A binder at this site had to cover hydrophobic side chains on the target's helices and strands while accommodating the many charged residues among them. The target was a bacterial CYTH domain-containing protein, and the starting design was a three-helix minibinder of 63 residues. All structures and binding effects described here were computed, not measured.

Target: MLEIEKRGFLTEKQYNHLLYFLEKNGESLGADDKDVVYYIYPDKLLKAVHNISKGDAKISLKMNKIGTGSVFPETEVFFLEDDFDKIKLIIGEIAKPDKVMEGIQKRKNFIYKDCEFAIKWSKEWNYHFEIEILVKNKNEVNNAEKKLEIIAEELGIKILTENELKEFTKKAEERATKDSSKDTS

Starting binder: SALREELRRRFREILPRASDEQIDDAVSILEDILAELGSSDRSESAAMNRAAAAHEMFFGSDR

Predicted complex (target, then binder):
């Protein structure tokens, strides 16, 4: 099974209209509104996640592929929602990160026309979306991409091209680097 | 080890409702991080991980 995933940005008006449309015409899969704290270490990325929508907390360790020579799965441990602030304190007490990045990420999930939708918001990236569909093999990829474009046109939303995604990725990296080097407070 | 037992004690104190298994798993995560902090290979990896965090903020599919 191959995942075909597309992304795009939304104006506030598009965001509101899309949510209204999917609530009425799609199948809601619930929400995953989160407060996410990224603890940055030399070769690991640790996340502390409070899933506000589901009422739980977790820490999740992702291994950096650079310098390790192997691929590591993401390791997760779940805790009670009320323990989230305590988890954040004990991480900072025990293992000082190079940098901490934190923010609210809103996410509502749907199925519509056999595609999974994630309708998202964060302060960093504003309103945006993901659409994904599964295909059996590579021969179906072009058809699936055309289907996603047809659906995007129907919904009045724009799927970003690969070049546009590369540009936004570059901006995200530059912003993260500048915040580290220019933060005087 | 003495460090692991101290970490377990601290986690138990702060998270009284967590199971022994949750505490052990969390302690193992922190031990892995502490082992890396003792390493001298920090500068290139740290820059790559800041970029990875920024990428994850945008592209992450975490539910």

The first candidate combined the swaps L30M, E36A and A54I, and improved predicted binding made it the incumbent. In helix 2, M30 reached target I91 as well as I94, while A36 kept touching target K44, giving up a salt bridge but removing a negative charge near target D43. In helix 3, I54 lay against target M101, E124, W125 and A172, where alanine had made little contact. Better burial or less repulsion could have contributed.

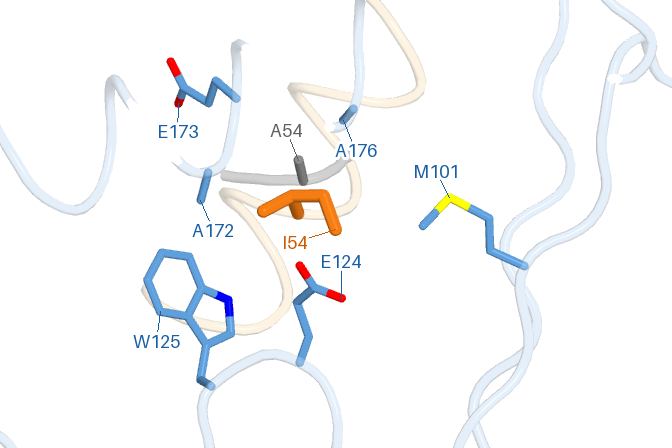
A54I near target M101, E124, W125 and A172, with the old side chain gray, the new one orange and target residues blue. Throughout, dashed lines are the polar contacts of just the one model drawn; the discussion ignores those that don't recur across predictions.

L15I, A36S and F58Y left predicted binding essentially unchanged, so the incumbent stayed. I15 lost target K86, and S36 retained target K44. Y58 left the phenylalanine's site around target R7, F9 and H128 for E124, A172 and A176, apparently a roughly even exchange.

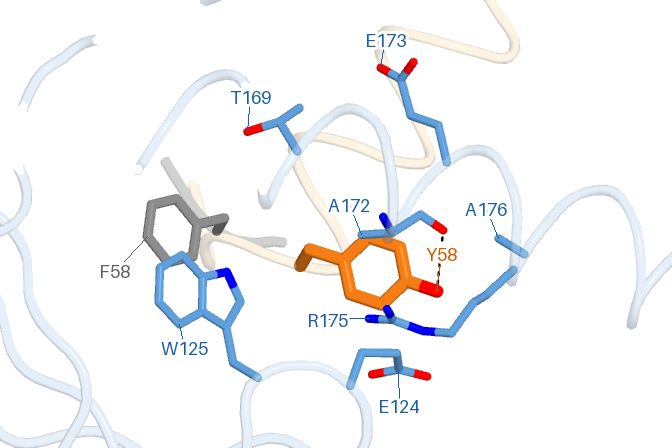
F58Y near target E124, W125, A172 and A176.

With F11M, A36R and A52G, predicted affinity decreased sharply. No reliable complex emerged, so new contacts could not be assessed. In the incumbent, F11 had covered target I90 and I94, A52 had touched target N64 and I66, and A36 had sat beside target K44, which might repel an arginine.

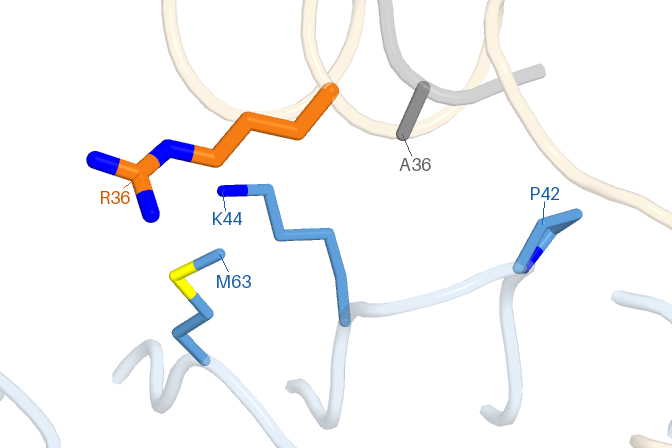
A36R overlaid on the incumbent's pose, near target P42, K44 and M63.

F11Y and M57P were predicted to diminish binding greatly. Y11, in helix 1, lost target I90 and I94, suggesting that its hydroxyl suited that hydrophobic patch poorly. P57 traded target Y38 and E124 for Q105, S122 and W125, and may have distorted helix 3, since proline cannot donate a backbone hydrogen bond.

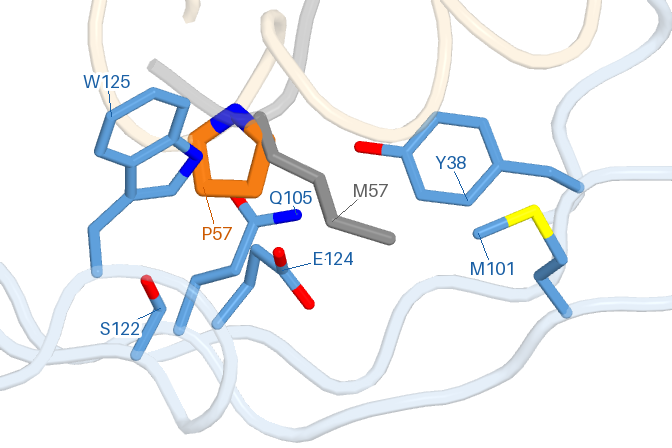
M57P near target Y38, Q105, S122 and W125.

After M30L, A47G and R50L, predicted binding was about the same, and the incumbent held. L30 lost target I91, G47 still only grazed target T177, and L50 stayed against target I40 and M101 without arginine's salt bridge to target D183. Methionine at binder position 30 thus seemed dispensable in this combination.

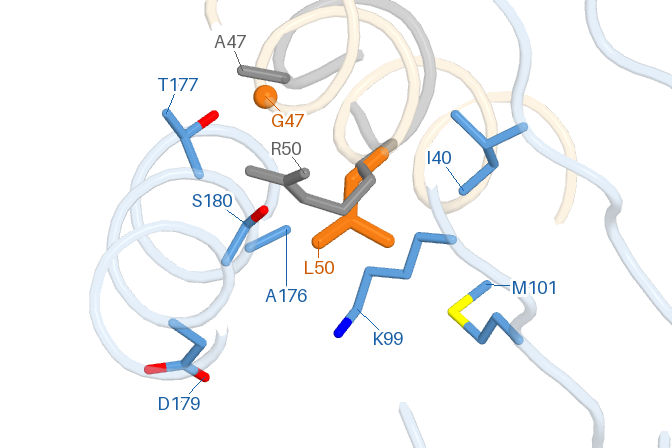
R50L and A47G near target I40, M101, A176 and T177.

Pairing A47G with I54A made no appreciable difference to predicted binding, and neither was kept. The backbone of G47 hydrogen-bonded to target T177, while A54 surrendered most of isoleucine's contacts. Either these effects offset each other or I54 mattered less than its contacts suggested.

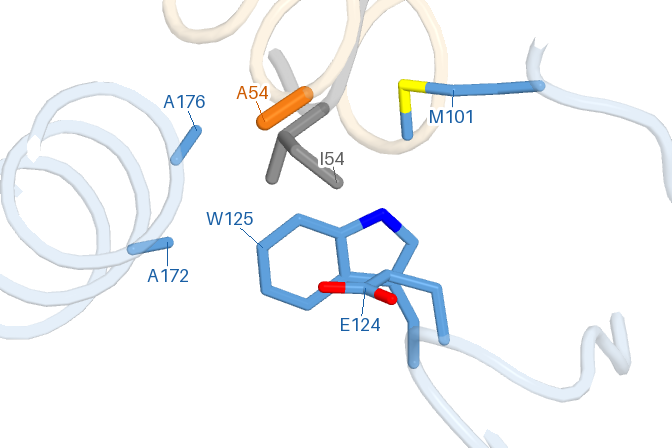
I54A near target M101, E124, W125 and A172.

The candidate carrying F11D, D25E and I33V was expected to hurt binding badly, and it could not be placed with confidence. D25 had touched target V77, and I33 target Y41, L46 and L61. Putting a carboxylate where F11 had met target isoleucines was a plausible, though unisolated, cause.

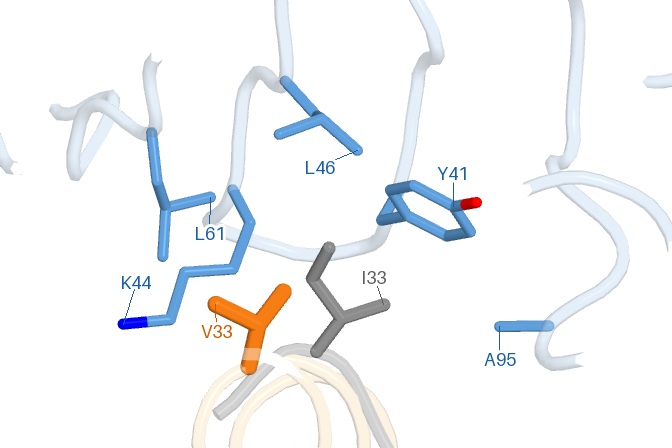
I33V overlaid on the incumbent's pose, near target Y41, L46 and L61.

A18N, S39V and A46F greatly reduced predicted binding. Loop residue N18 gave up alanine's contact with target F79 and hydrogen-bonded to the backbone of target F78. Binder Q22 lost its own bond there and binder D25 left target V77, suggesting a disturbed helix 2. V39 found no lasting partner, while F46 added target K99 to its contact with D98.

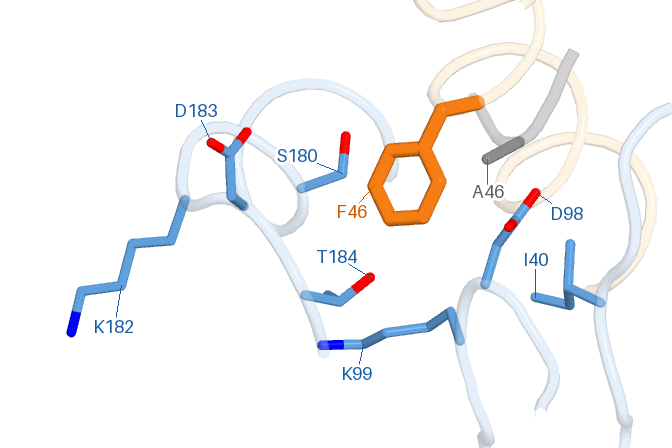
A46F near target I40, D98 and K99.

I33V, N49S and E56D were predicted to boost binding, and this candidate became the incumbent. V33 kept target Y41 and L61 but lost L46. The smaller S49 preserved hydrogen bonds to target N64 and the backbone of Y41 and K44. D56 retained salt bridges to target K47 and K62 and added a hydrogen bond to target Y38. Shorter side chains may have fitted more closely, though no single swap could be credited.

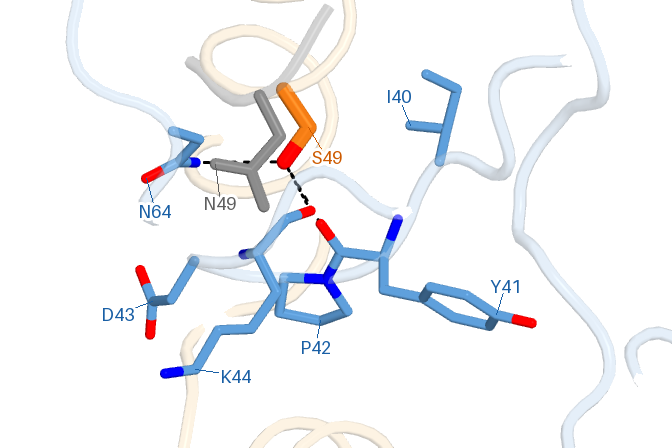
N49S near target Y41, K44 and N64.

Predicted affinity decreased with V33T, A51N and D56Q. Neutral Q56 hydrogen-bonded to target K47 but lost the lysine salt bridges, and the more polar T33 lost target L61. N51 touched target E173, as alanine had. Lost charge pairing and poorer hydrophobic contact were both plausible causes.

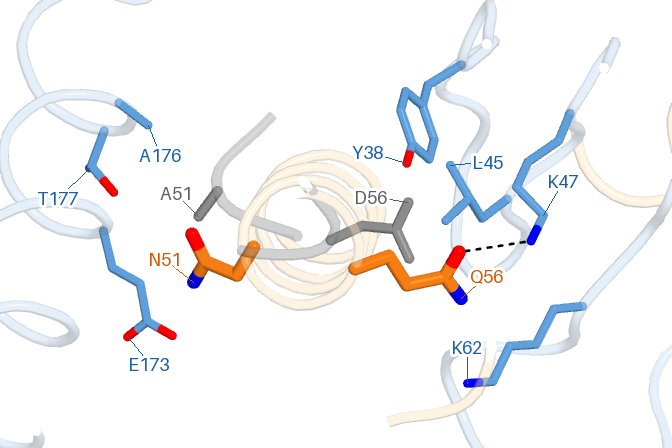
D56Q and A51N near target Y38, K47, K62 and E173.

For A46L, H55Q and F58W, predicted binding was effectively unchanged, and the incumbent remained. L46 additionally reached target I40, Y41 and P42, Q55 hydrogen-bonded to target E173, and W58 occupied phenylalanine's site while extending to target L160. Binder F59 lost target L165. The added contacts brought no clear net benefit.

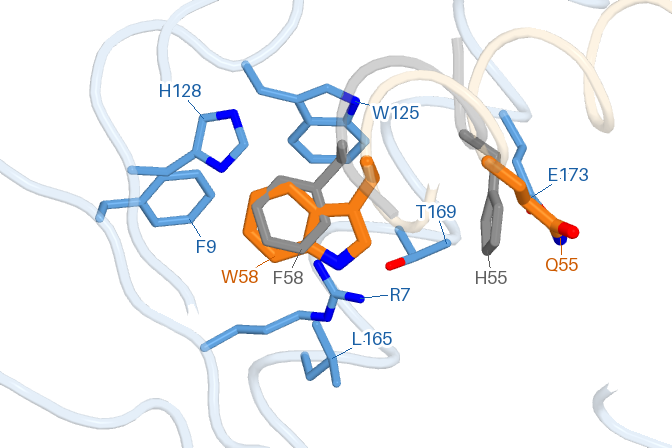
F58W and H55Q near target R7, F9, W125 and E173.

F11E, L15F and A47T caused a large drop in predicted affinity, leaving no trustworthy model of the complex. L15 had nestled among target F79, D83 and I87, and A47 had touched target T177. Every candidate replacing binder F11 had fared very poorly, which implicated that residue, although other swaps always came along.

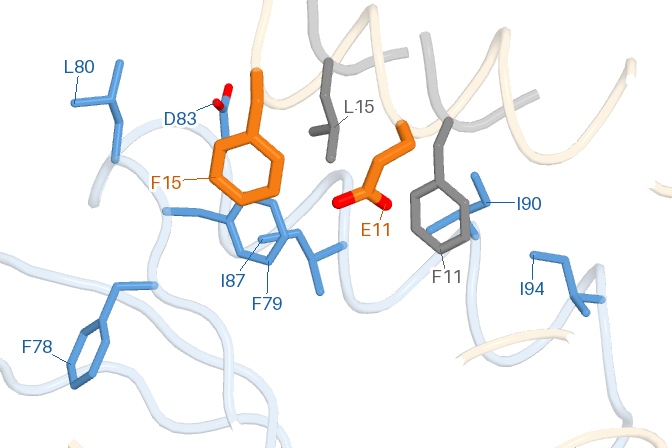
L15F and F11E overlaid on the incumbent's pose, near target F79, I87, I90 and I94.

Together, I29F and R50Y were expected to hurt binding. F29 spread beyond target I59, L61 and T75 onto their neighbors, and Y50 added contacts including target K99 and M101. However, binder F11, A18 and Q22 lost contact with target I94, F79 and V77, respectively. The extra bulk may have shifted the binder.

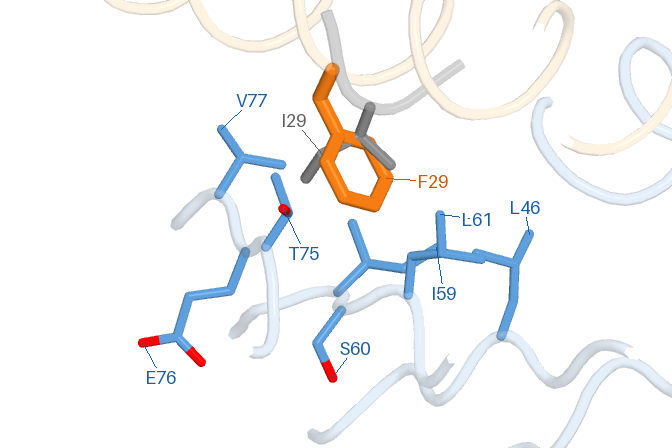
I29F near target I59, L61, T75 and V77, with the old binder overlaid on the new pose.

With R50E and S61D, predicted affinity increased, and both swaps entered the incumbent. E50 left target I40 and formed a salt bridge with target K99. In the binder's tail, D61 formed another with target R107, which serine had only brushed. Both placed acids beside basic residues, a likely source of the gain, though their shares were not separated.

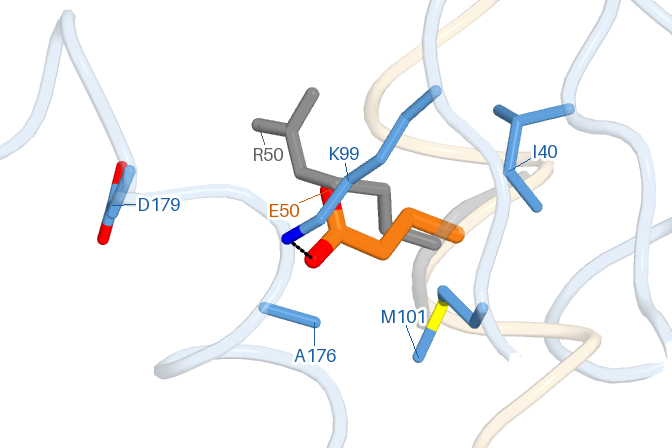
R50E near target I40, K99, M101 and A176.

L37I, S40G and A47G left predicted affinity about level and were not carried forward. I37 touched target Y41 instead of P42, G40 lost serine's hydrogen bond to target D43, and the backbone of G47 bonded to target S180. These positions appeared tolerant of modest changes.

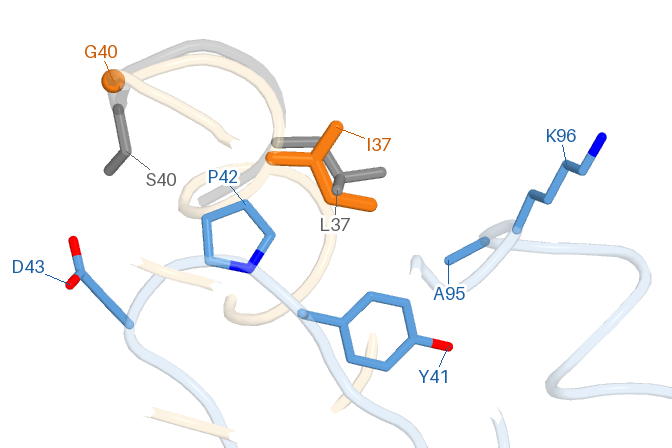
L37I and S40G near target Y41, P42 and D43.

A26E with V33A was predicted to diminish binding severely, and no dependable binding geometry was found. A26 had lain just within reach of target I59, V77 and F79, an unfavorable setting for a charge. Trimming V33 may also have removed contact with target Y41 and L61.

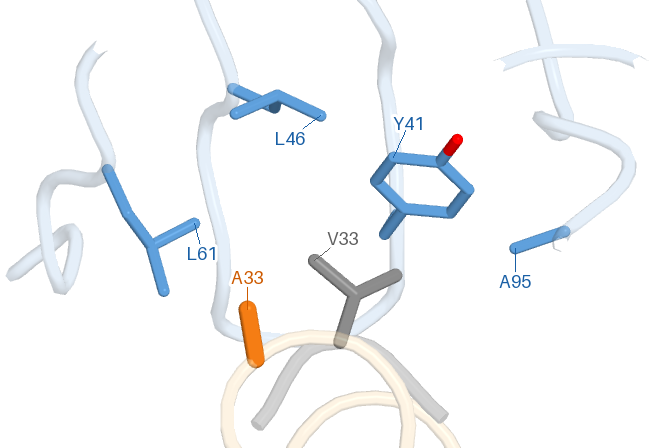
V33A overlaid on the incumbent's pose, near target Y41, L46 and L61.

The combination of A26V, D62E and R63H reduced predicted binding. V26 made fuller contact with target I59 and F79, but the tail loosened. E62 lost aspartate's salt bridges to target K47 and K58 despite having the same charge, and H63 lost arginine's bridge to target E116. These losses probably outweighed any gain in helix 2.

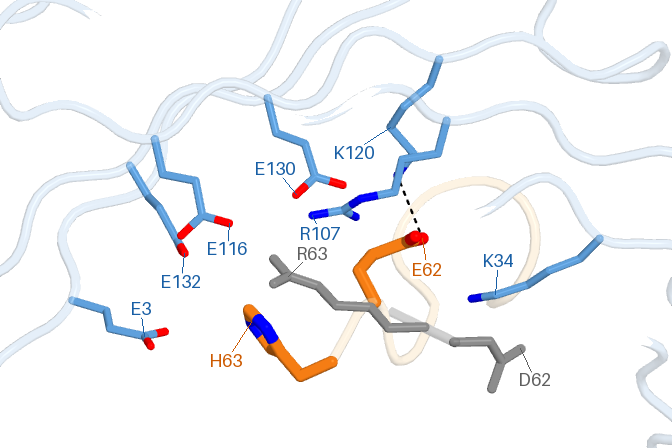
D62E and R63H near target K34, R107 and E116.

Predicted binding was much reduced by R10S, L15H and D56P, and the binder's placement was uncertain. The swaps removed the side chain that had bridged to target E93, the leucine against target F79 and I87, and the acid paired with target K47 and K62. Proline may also have disrupted helix 3.

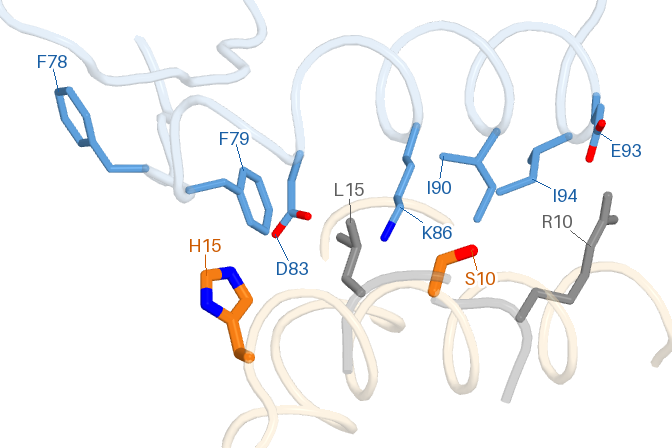
L15H and R10S overlaid on the incumbent's pose, near target F79, K86 and E93.

The best design overall carried L30M, I33V, E36A, N49S, R50E, A54I, E56D and S61D. Its predicted binding was greatly improved over the start, and its interface was modelled with confidence.

Final binder: SALREELRRRFREILPRASDEQIDDAVSIMEDVLAALGSSDRSESAAMSEAAAIHDMFFGDDR

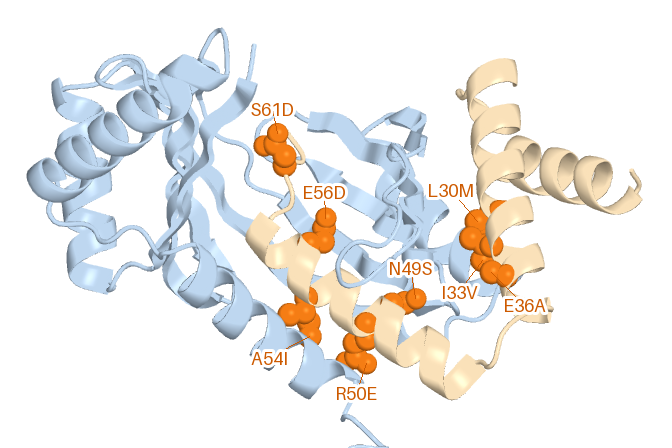
The final complex, with the target pale blue, the binder pale orange and side chains that differ from the start as orange spheres.

The predictions favored hydrophobic contacts along the binder's first two helices and their connecting loop: phenylalanine at 11 against target I90 and I94, an aliphatic residue at 15 by target F79 and I87, and moderately sized nonpolar side chains at 29, 30 and 33. In helix 3, phenylalanine or tryptophan at 58 suited the site around target F9, W125 and H128, and serine at 49 sufficed for hydrogen bonds to the target's backbone.

They also favored acids facing the target's basic residues: binder E50 at target K99, D56 at target K47 and K62, D61 at target R107, and D62 at target K47 and K58. The changes to avoid, all inferred from combined swaps, were replacing binder F11, putting polar or charged groups at 15, 18, 26 or 33, adding aromatic bulk at 29 and 50, introducing proline into helix 3, and giving up the salt bridges of D56 or the tail.